The target was a GyrI-like small molecule binding domain-containing protein from Spirosoma, possibly just one domain of it. Its binding site combined a helical face with neighbouring loops and strands.

Target sequence: MYIERDKYDQLPFAIQTGALQLWGTLLASYQQANELHQLYQFNDFLAELHYNQQQQVVGISTFPVLIN

The starting binder was an antibody Fv: VH: EVQLLESGGGLVQPGGSLRLTCATSGFTSNLYLMSWVRQAPGKGLEWVSSYLVHGSKTYYADSVKGRFTISRDNSKSTLSLHMNSLRAEDSALYFCAKYEFDPRTPSFVYSWGQGTLVTVSS VL: DIQMTQSPSTLSASVGDRVTITCRASQSIDKYLAWYQQKPGKAPKLLIYTTDRLQSGVPSRFSGSGSGTEFTLTISSLQPDDFATYYCQHEGSHFWTFGQGTKVEIK

Predicted complex (target, then binder):
Amino acid sequence: MYIERDKYDQLPFAIQTGALQLWGTLLASYQQANELHQLYQFNDFLAELHYNQQQQVVGISTFPVLIN
Amino acid sequence: EVQLLESGGGLVQPGGSLRLTCATSGFTSNLYLMSWVRQAPGKGLEWVSSYLVHGSKTYYADSVKGRFTISRDNSKSTLSLHMNSLRAEDSALYFCAKYEFDPRTPSFVYSWGQGTLVTVSS
Amino acid sequence: DIQMTQSPSTLSASVGDRVTITCRASQSIDKYLAWYQQKPGKAPKLLIYTTDRLQSGVPSRFSGSGSGTEFTLTISSLQPDDFATYYCQHEGSHFWTFGQGTKVEIK
């Protein structure tokens, strides 16, 4: 499934999280300030999910990936 | 084009039960959410419950937790809201909404039904 | 718990006026804020999603802005079709929260 990063960033929140769950690849899970973060690769960009302490997603940030 | 049709509303006594149904027609993707939103006469919109197809997750407003259950019937392309222990404050017009990603275009698509009326009165 | 507060609750305006409606979240909701228009007896109509994305078929006189906790809906030149009630909505990952609404009336 291909979605450009700019188009992905404009989607509603539940659609963004569902797209990662269906078509993304989980790369890492880690803690920052006692809150869970998960890093996904999706197409040619990365998406980081930020969870609160009740394990609910409260944010998504995307970063381009340069592939040589 | 996606169309939503709510049904199952009516008059019920306090403590009673109803089952609301939201029938969908048109295309279906594997990435969508559906929600129930209610509106009491002369009042604002209030979110009730959501079904997220990814992970088959269900969520409820605090005001209905333990009394309402959302479920999807895959064979009939319908979403249901089973309402138990109904109270007067549950009286409202109940809307069904669907927010969906179509991977073929690719685009976000949404639809709302016109609502089904629930009246809880003795 | 996230609460959404709209202001004003009621607004009287004339055709051609610039109308601004504000929505405040009790905590940061990033960009996940939508605006709806609703007329009596009708379902809500989505105008703007993700803060500033205009939904297909919505006139360009509607615009959204903001981030974090404070968001605005602007109608640049009010038209007769725009007299309605407007709701902001936070779309969270596991819940939705609506503002209480702003009724835009004919002055």

Numbering is sequential along each chain. Binder residues are marked VH or VL, and unmarked residues are the target's. All structures and binding outcomes here came from computation, not experiment. Each step edited the best design so far, called the parent sequence.

The first step put tyrosine in place of VL Lys31, a CDR-L1 residue with no steady target contact. Versus the parent sequence, the variant was predicted to be the weaker binder. The tyrosine only grazed Asp9, so the edit may have given up a charge attraction for little new packing.

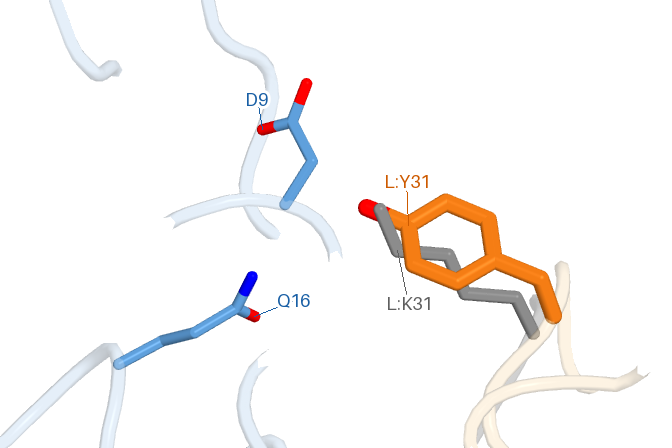
Tyrosine (orange) in place of VL Lys31 (gray), with target Asp9 and Gln16 (blue). In every panel, a dashed line is a polar contact in that particular model; the discussion ignores those that don't recur across predictions.

Next came glycine in place of VH Tyr99, which brushed Ile15 from CDR-H3. Predicted engagement with the target was impaired. Glycine still brushed Ile15, and VH Phe108 now packed there. The ring may have mattered more as support for its loop than as a contact.

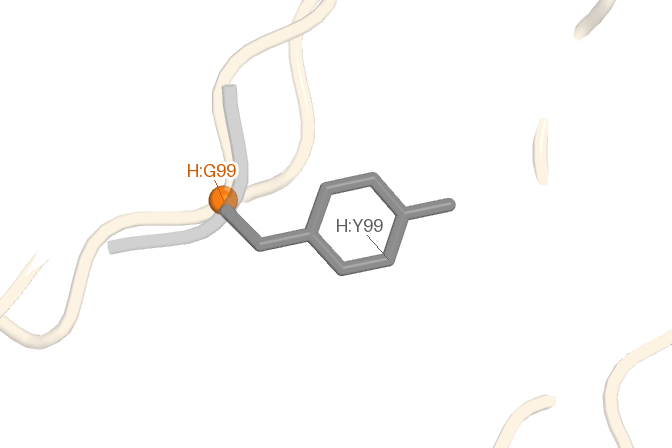
Glycine in place of VH Tyr99, with no target residue near enough to draw.

One step combined isoleucine in place of VH Leu31 with proline in place of VL Tyr49. The CDR-H1 leucine lay against Ile15, Gly18, Ala19, Leu22 and Trp23, and the framework tyrosine against Pro12. Next to the parent sequence, the variant bound far worse in the model. No reliable pose emerged. Isoleucine branches close to the backbone and proline can disrupt a strand, so either could have been responsible.

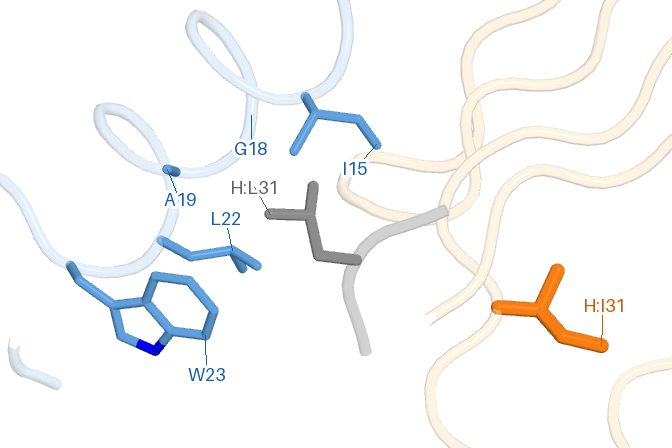
Isoleucine in place of VH Leu31, laid onto the earlier pose beside Ile15, Gly18, Ala19, Leu22 and Trp23.

Another pair was proline in place of VH Tyr32, which skimmed Ile15 from CDR-H1, and tyrosine in place of VH Phe108, which met Pro12 from CDR-H3. This variant was probably a much weaker binder. Its placement was too uncertain to read contacts, leaving a strained loop or a poorly accommodated hydroxyl as possible causes.

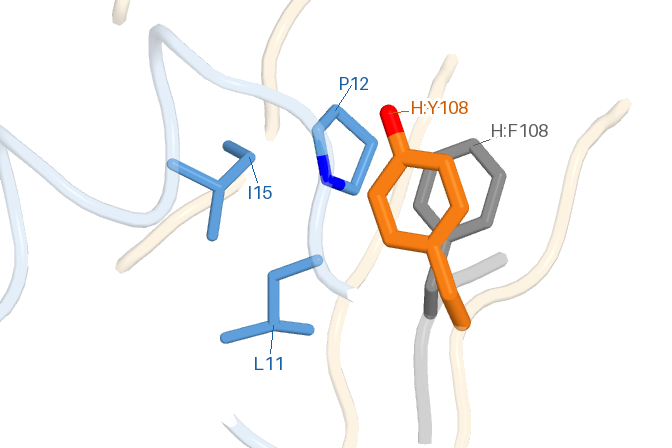
Tyrosine in place of VH Phe108, near Leu11, Pro12 and Ile15.

Then came leucine in place of VL Tyr49, the residue resting on Pro12. With this edit, modelled engagement was enhanced, and the variant became the parent sequence. Leucine kept the Pro12 contact, while VH His54 lost Gln21. A smaller, purely nonpolar side chain may have fitted the proline ring more comfortably.

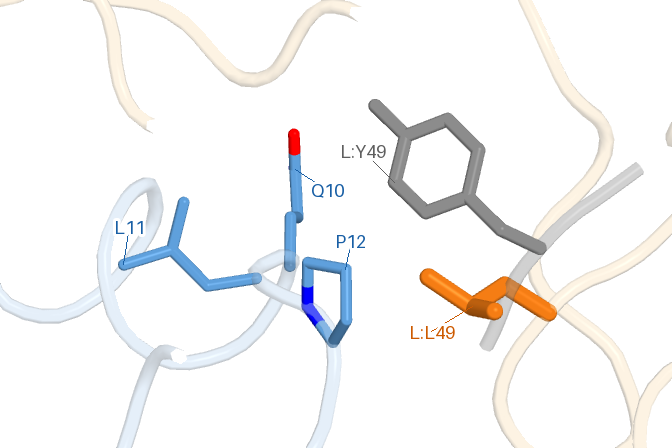
Leucine in place of VL Tyr49, beside Gln10, Leu11 and Pro12.

The following step tried tyrosine in place of VH Pro103, which touched Met1 from CDR-H3, and isoleucine in place of VL Leu49, on Pro12. The variant was predicted to bind worse than the parent sequence. Both new residues kept those partners, but VH Phe101 lost Met1. A looser loop or altered branching could explain the result.

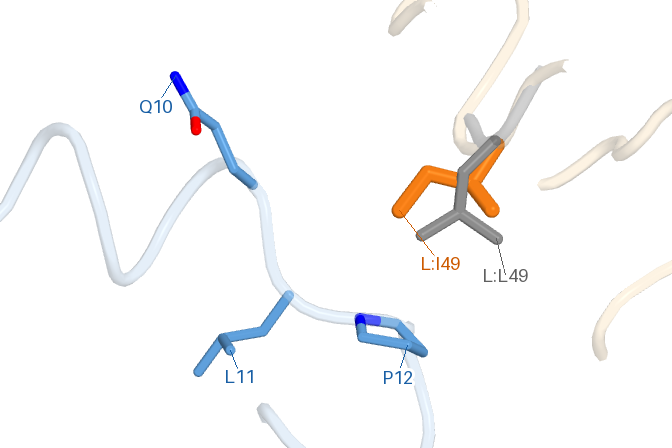
Isoleucine in place of VL Leu49, beside Gln10, Leu11 and Pro12.

Glycine in place of VH Leu31 changed the residue covering the helical patch from Ile15 to Trp23. The variant was computed to be by far the weaker binder. Glycine made no lasting contact, although VH Tyr32, VH Leu52 and VH His54 picked up Ile15, Ala14 and Trp23, respectively. These scattered contacts apparently could not replace a well-seated hydrophobic side chain.

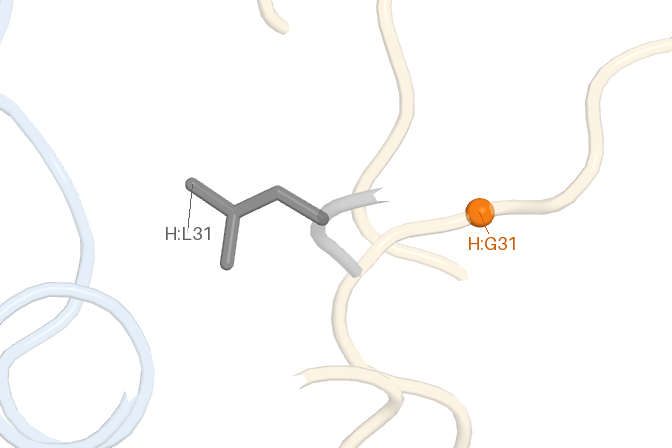
Glycine in place of VH Leu31, with the old binder laid onto the new pose and no target residue within drawing range.

Next door, isoleucine went in place of VH Tyr32, which had only a glancing contact with Ile15. Engagement was expected to be severely impaired. Isoleucine touched Ile15 just as lightly, but CDR-H3 gained contacts with Leu11, Ile15 and Trp23 while VH Phe101 lost Met1. VL Arg53 also lost a hydrogen bond to the Asp9 backbone. The tyrosine may have helped position the surrounding loops.

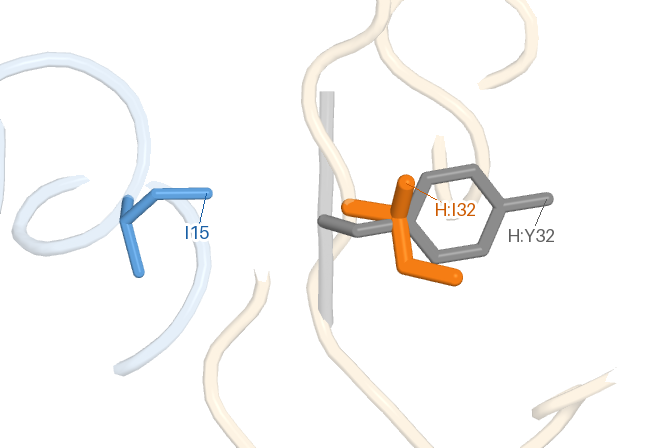
Isoleucine in place of VH Tyr32, near Ile15.

The next step joined arginine in place of VL Asp30 with valine in place of VL Ser93. The aspartate grazed Val58, while the CDR-L3 serine packed against Phe13 and Val57 and hydrogen-bonded to the Val57 backbone. This variant bound better in the model, and both edits entered the parent sequence.

Arginine reached a hydrogen bond with His50 and lay along Val58 and Gly59. Valine kept the serine's packing and added Ala14, while VL His94 took over hydrogen bonding to the Val57 backbone. Longer reach and extra nonpolar surface were both plausible benefits, but neither edit was tested alone.

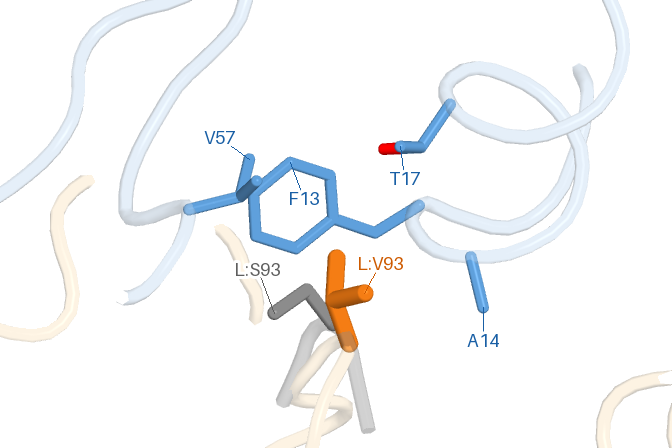
Valine in place of VL Ser93, among Phe13, Ala14, Thr17 and Val57.

Arginine in place of VL Tyr32 was then paired with valine in place of VL Leu49. In the parent sequence, the tyrosine packed against Phe13 and Gly59 and hydrogen-bonded to the Ile60 backbone, and the leucine met Pro12. The variant was probably a far weaker binder. Arginine kept Phe13 and the hydrogen bond but lost Gly59, valine touched Gln10 instead of Pro12, and VL Arg30 let go of His50 and Gly59. Disturbance at either site could have been costly.

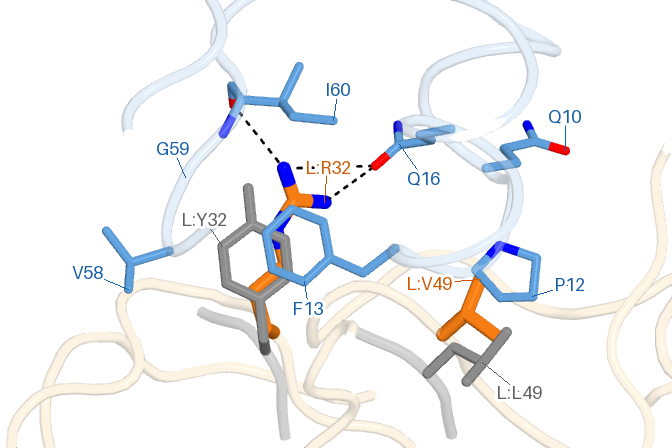
Arginine in place of VL Tyr32 and valine in place of VL Leu49, with Gln10, Pro12, Phe13, Gly59 and Ile60.

Leucine in place of that same VL Tyr32 came with tyrosine in place of VL Gly92, which lightly touched Phe13. Predicted engagement was greatly impaired. Leucine retained only Phe13. The new tyrosine packed on Phe13 and Val57 and bonded to the Val57 backbone, and VL Glu91 gained contacts with Pro12 and Phe13. However, VL Val93 and VL His94 lost Val57, and VL Arg30 lost Gly59, suggesting that new contacts had displaced useful ones.

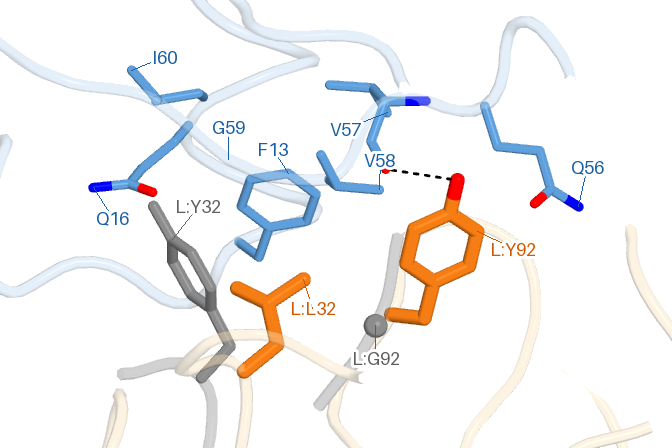
Leucine in place of VL Tyr32 and tyrosine in place of VL Gly92, with Phe13 and the stretch from Gln56 to Ile60.

Phenylalanine in place of VL Gly92, at the edge of Phe13, was tried alone. It was modelled as binding far worse than the parent sequence. The ring packed against Phe13 and Val58, and VL Glu91 and VL Val93 gained Phe13 and Thr17, respectively. Yet VL Val93 and VL His94 again lost Val57, and VH Pro103 lost Met1. Both aromatic replacements suggested that CDR-L3 needed glycine's small size or flexibility here.

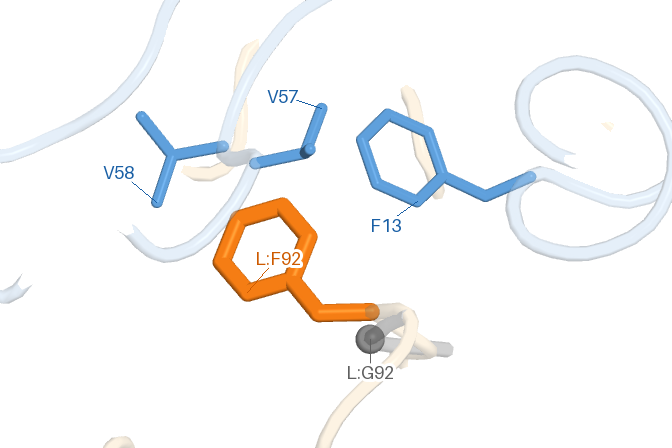
Phenylalanine in place of VL Gly92, near Phe13, Val57 and Val58.

Another single edit put valine in place of VL Tyr32, the link between Phe13, Gly59 and Ile60. The variant was predicted to be the weaker binder. Valine held only Phe13, and packing gained elsewhere on Leu11 and Pro12 did not compensate. It was presumably too short to reach the strand, and its side chain could not hydrogen-bond.

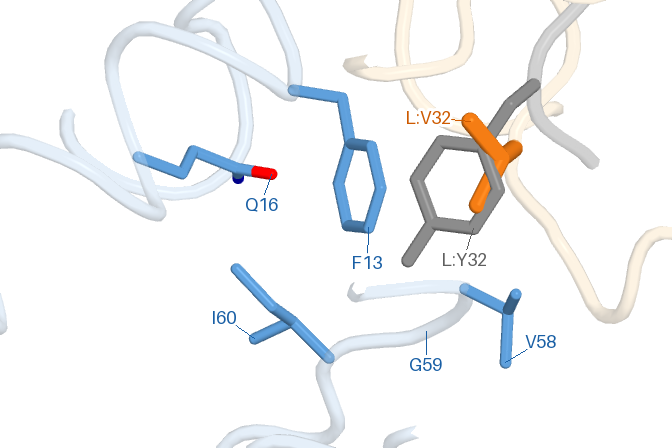
Valine in place of VL Tyr32, with Phe13, Gly59 and Ile60.

In CDR-H3, alanine went in place of VH Phe101, which nestled among Met1, Ile3, Leu11 and Trp23. Computed engagement was impaired. Alanine merely brushed Leu11 and Ile15, and its methyl group probably left this hydrophobic cluster underfilled.

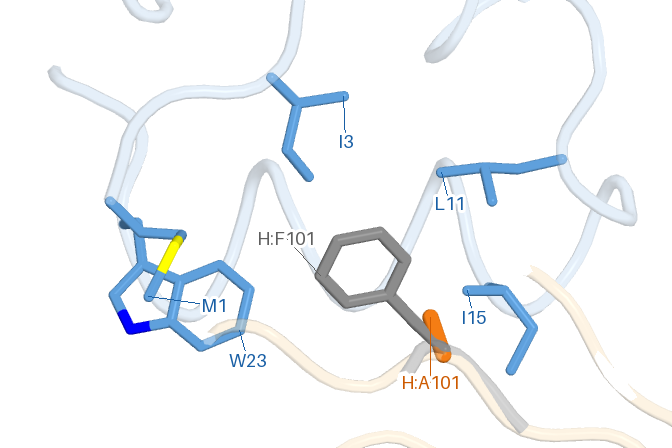
Alanine in place of VH Phe101, with Met1, Ile3, Leu11, Ile15 and Trp23.

Glutamine in place of VL Leu49 revisited the Pro12 contact. Next to the parent sequence, the variant was expected to bind far worse. Glutamine still packed on Pro12, so the contacts alone gave no explanation. A polar amide may have been ill suited to that nonpolar ring.

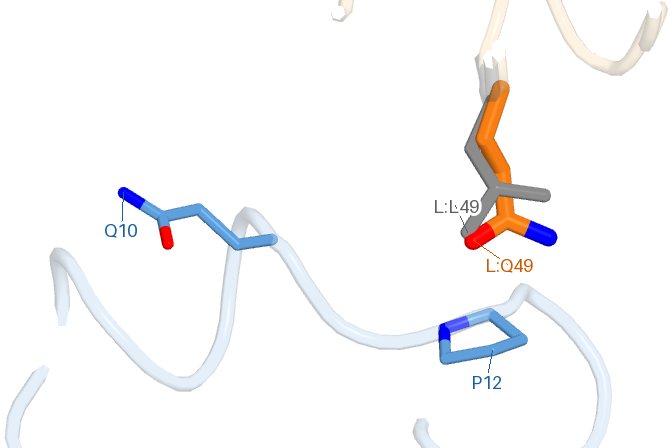
Glutamine in place of VL Leu49, beside Gln10 and Pro12.

Serine in place of VL Arg53 was combined with aspartate in place of VL His94. The CDR-L2 arginine skimmed Asp9 and Gln10, while the histidine packed on Gln56 and bonded to the Val57 backbone. The variant was probably about as good a binder as the parent sequence, which was retained. Serine packed on Gln10, and aspartate kept Gln56 without the hydrogen bond. A new bond from VL Glu91 to the Phe13 backbone may have offset that loss.

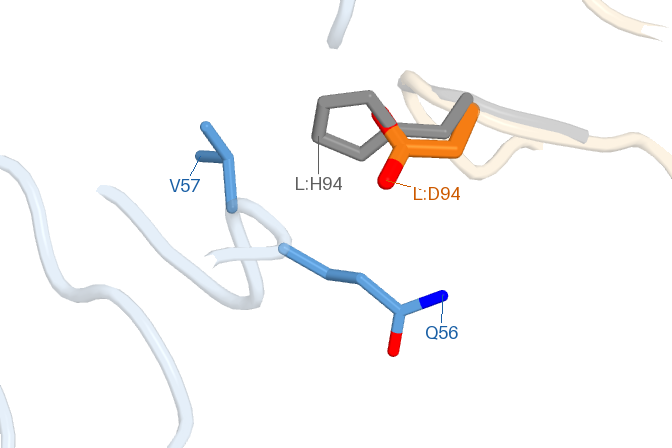
Aspartate in place of VL His94, beside Gln56 and Val57.

A further step put phenylalanine in place of both VH Tyr99, which grazed Pro12 and Ile15, and VL Tyr32, which spanned Phe13, Gly59 and Ile60. Modelled engagement was sharply impaired. VH Phe99 kept its light contacts. VL Phe32 packed on Phe13 and Ile60 but lost Gly59 and the hydrogen bond, and VH Leu31 lost Leu22. At least one hydroxyl seemed important, though the pairing left open which.

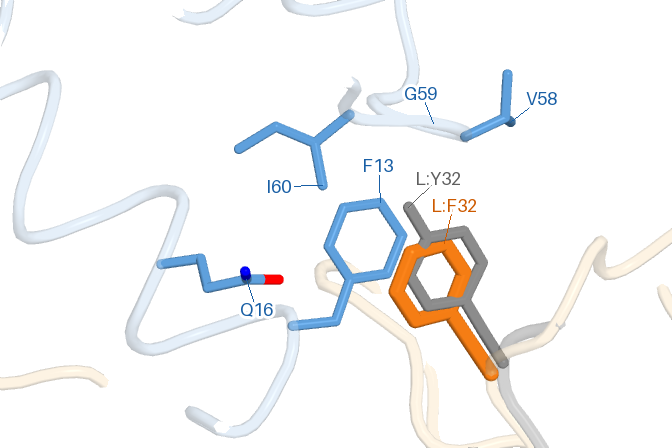
Phenylalanine in place of VL Tyr32, with Phe13, Gly59 and Ile60.

Methionine then went in place of VH Leu33, a CDR-H1 residue in faint contact with Ala14 and Ile15. The variant bound about equally well in the model, so the parent sequence stayed. Methionine packed more fully against both, but its flexibility may have offset the gain.

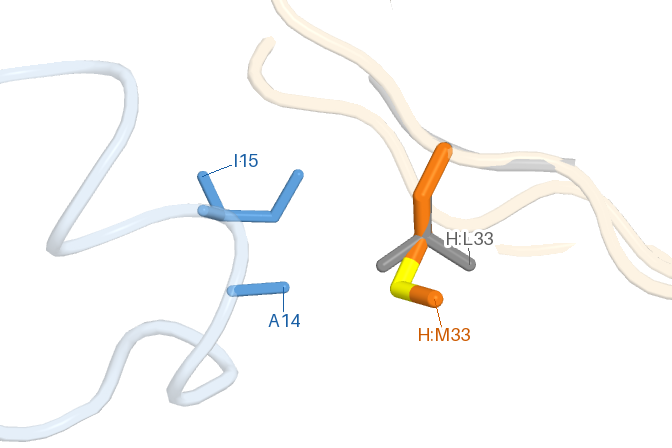
Methionine in place of VH Leu33, beside Ala14 and Ile15.

The best design overall carried leucine in place of VL Tyr49, arginine in place of VL Asp30 and valine in place of VL Ser93. It was predicted to bind far better than the starting Fv, with a confidently modelled interface.

Its sequence was: VH: EVQLLESGGGLVQPGGSLRLTCATSGFTSNLYLMSWVRQAPGKGLEWVSSYLVHGSKTYYADSVKGRFTISRDNSKSTLSLHMNSLRAEDSALYFCAKYEFDPRTPSFVYSWGQGTLVTVSS VL: DIQMTQSPSTLSASVGDRVTITCRASQSIRKYLAWYQQKPGKAPKLLILTTDRLQSGVPSRFSGSGSGTEFTLTISSLQPDDFATYYCQHEGVHFWTFGQGTKVEIK

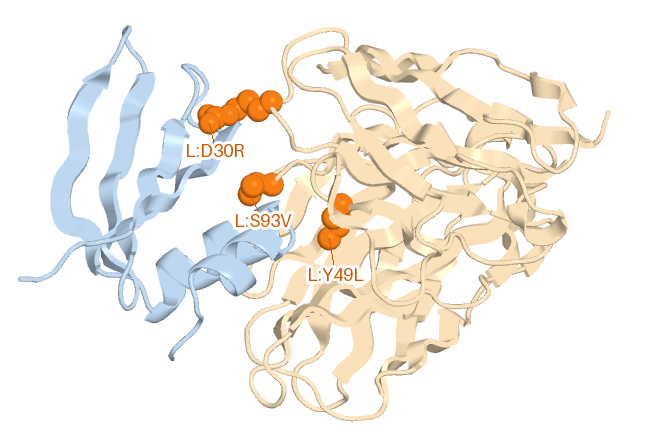
The final complex, with the target pale blue, the binder pale orange and side chains that differ from the start as orange spheres.

The predictions favored nonpolar side chains over the target's hydrophobic surface: VH Leu31 on the helix from Ile15 to Trp23, VH Phe101 among Met1, Ile3, Leu11 and Trp23, and VL Leu49 on Pro12. Toward the strands, they favored residues that could both pack and hydrogen-bond, with VL Tyr32 bridging Phe13 and the Ile60 backbone, and VL Arg30 reaching His50. That arginine was favored jointly with the compact VL Val93 against Phe13, Ala14 and Val57.

The models tolerated methionine at VH 33 and the paired edits at VL 53 and VL 94. They disfavored shrinking the main packing residues, a polar amide at VL 49, and aromatic bulk at VL 31 or VL 92. They also favored keeping VH Tyr32 and VH Tyr99, which scarcely touched the target but may have held the binding loops in shape.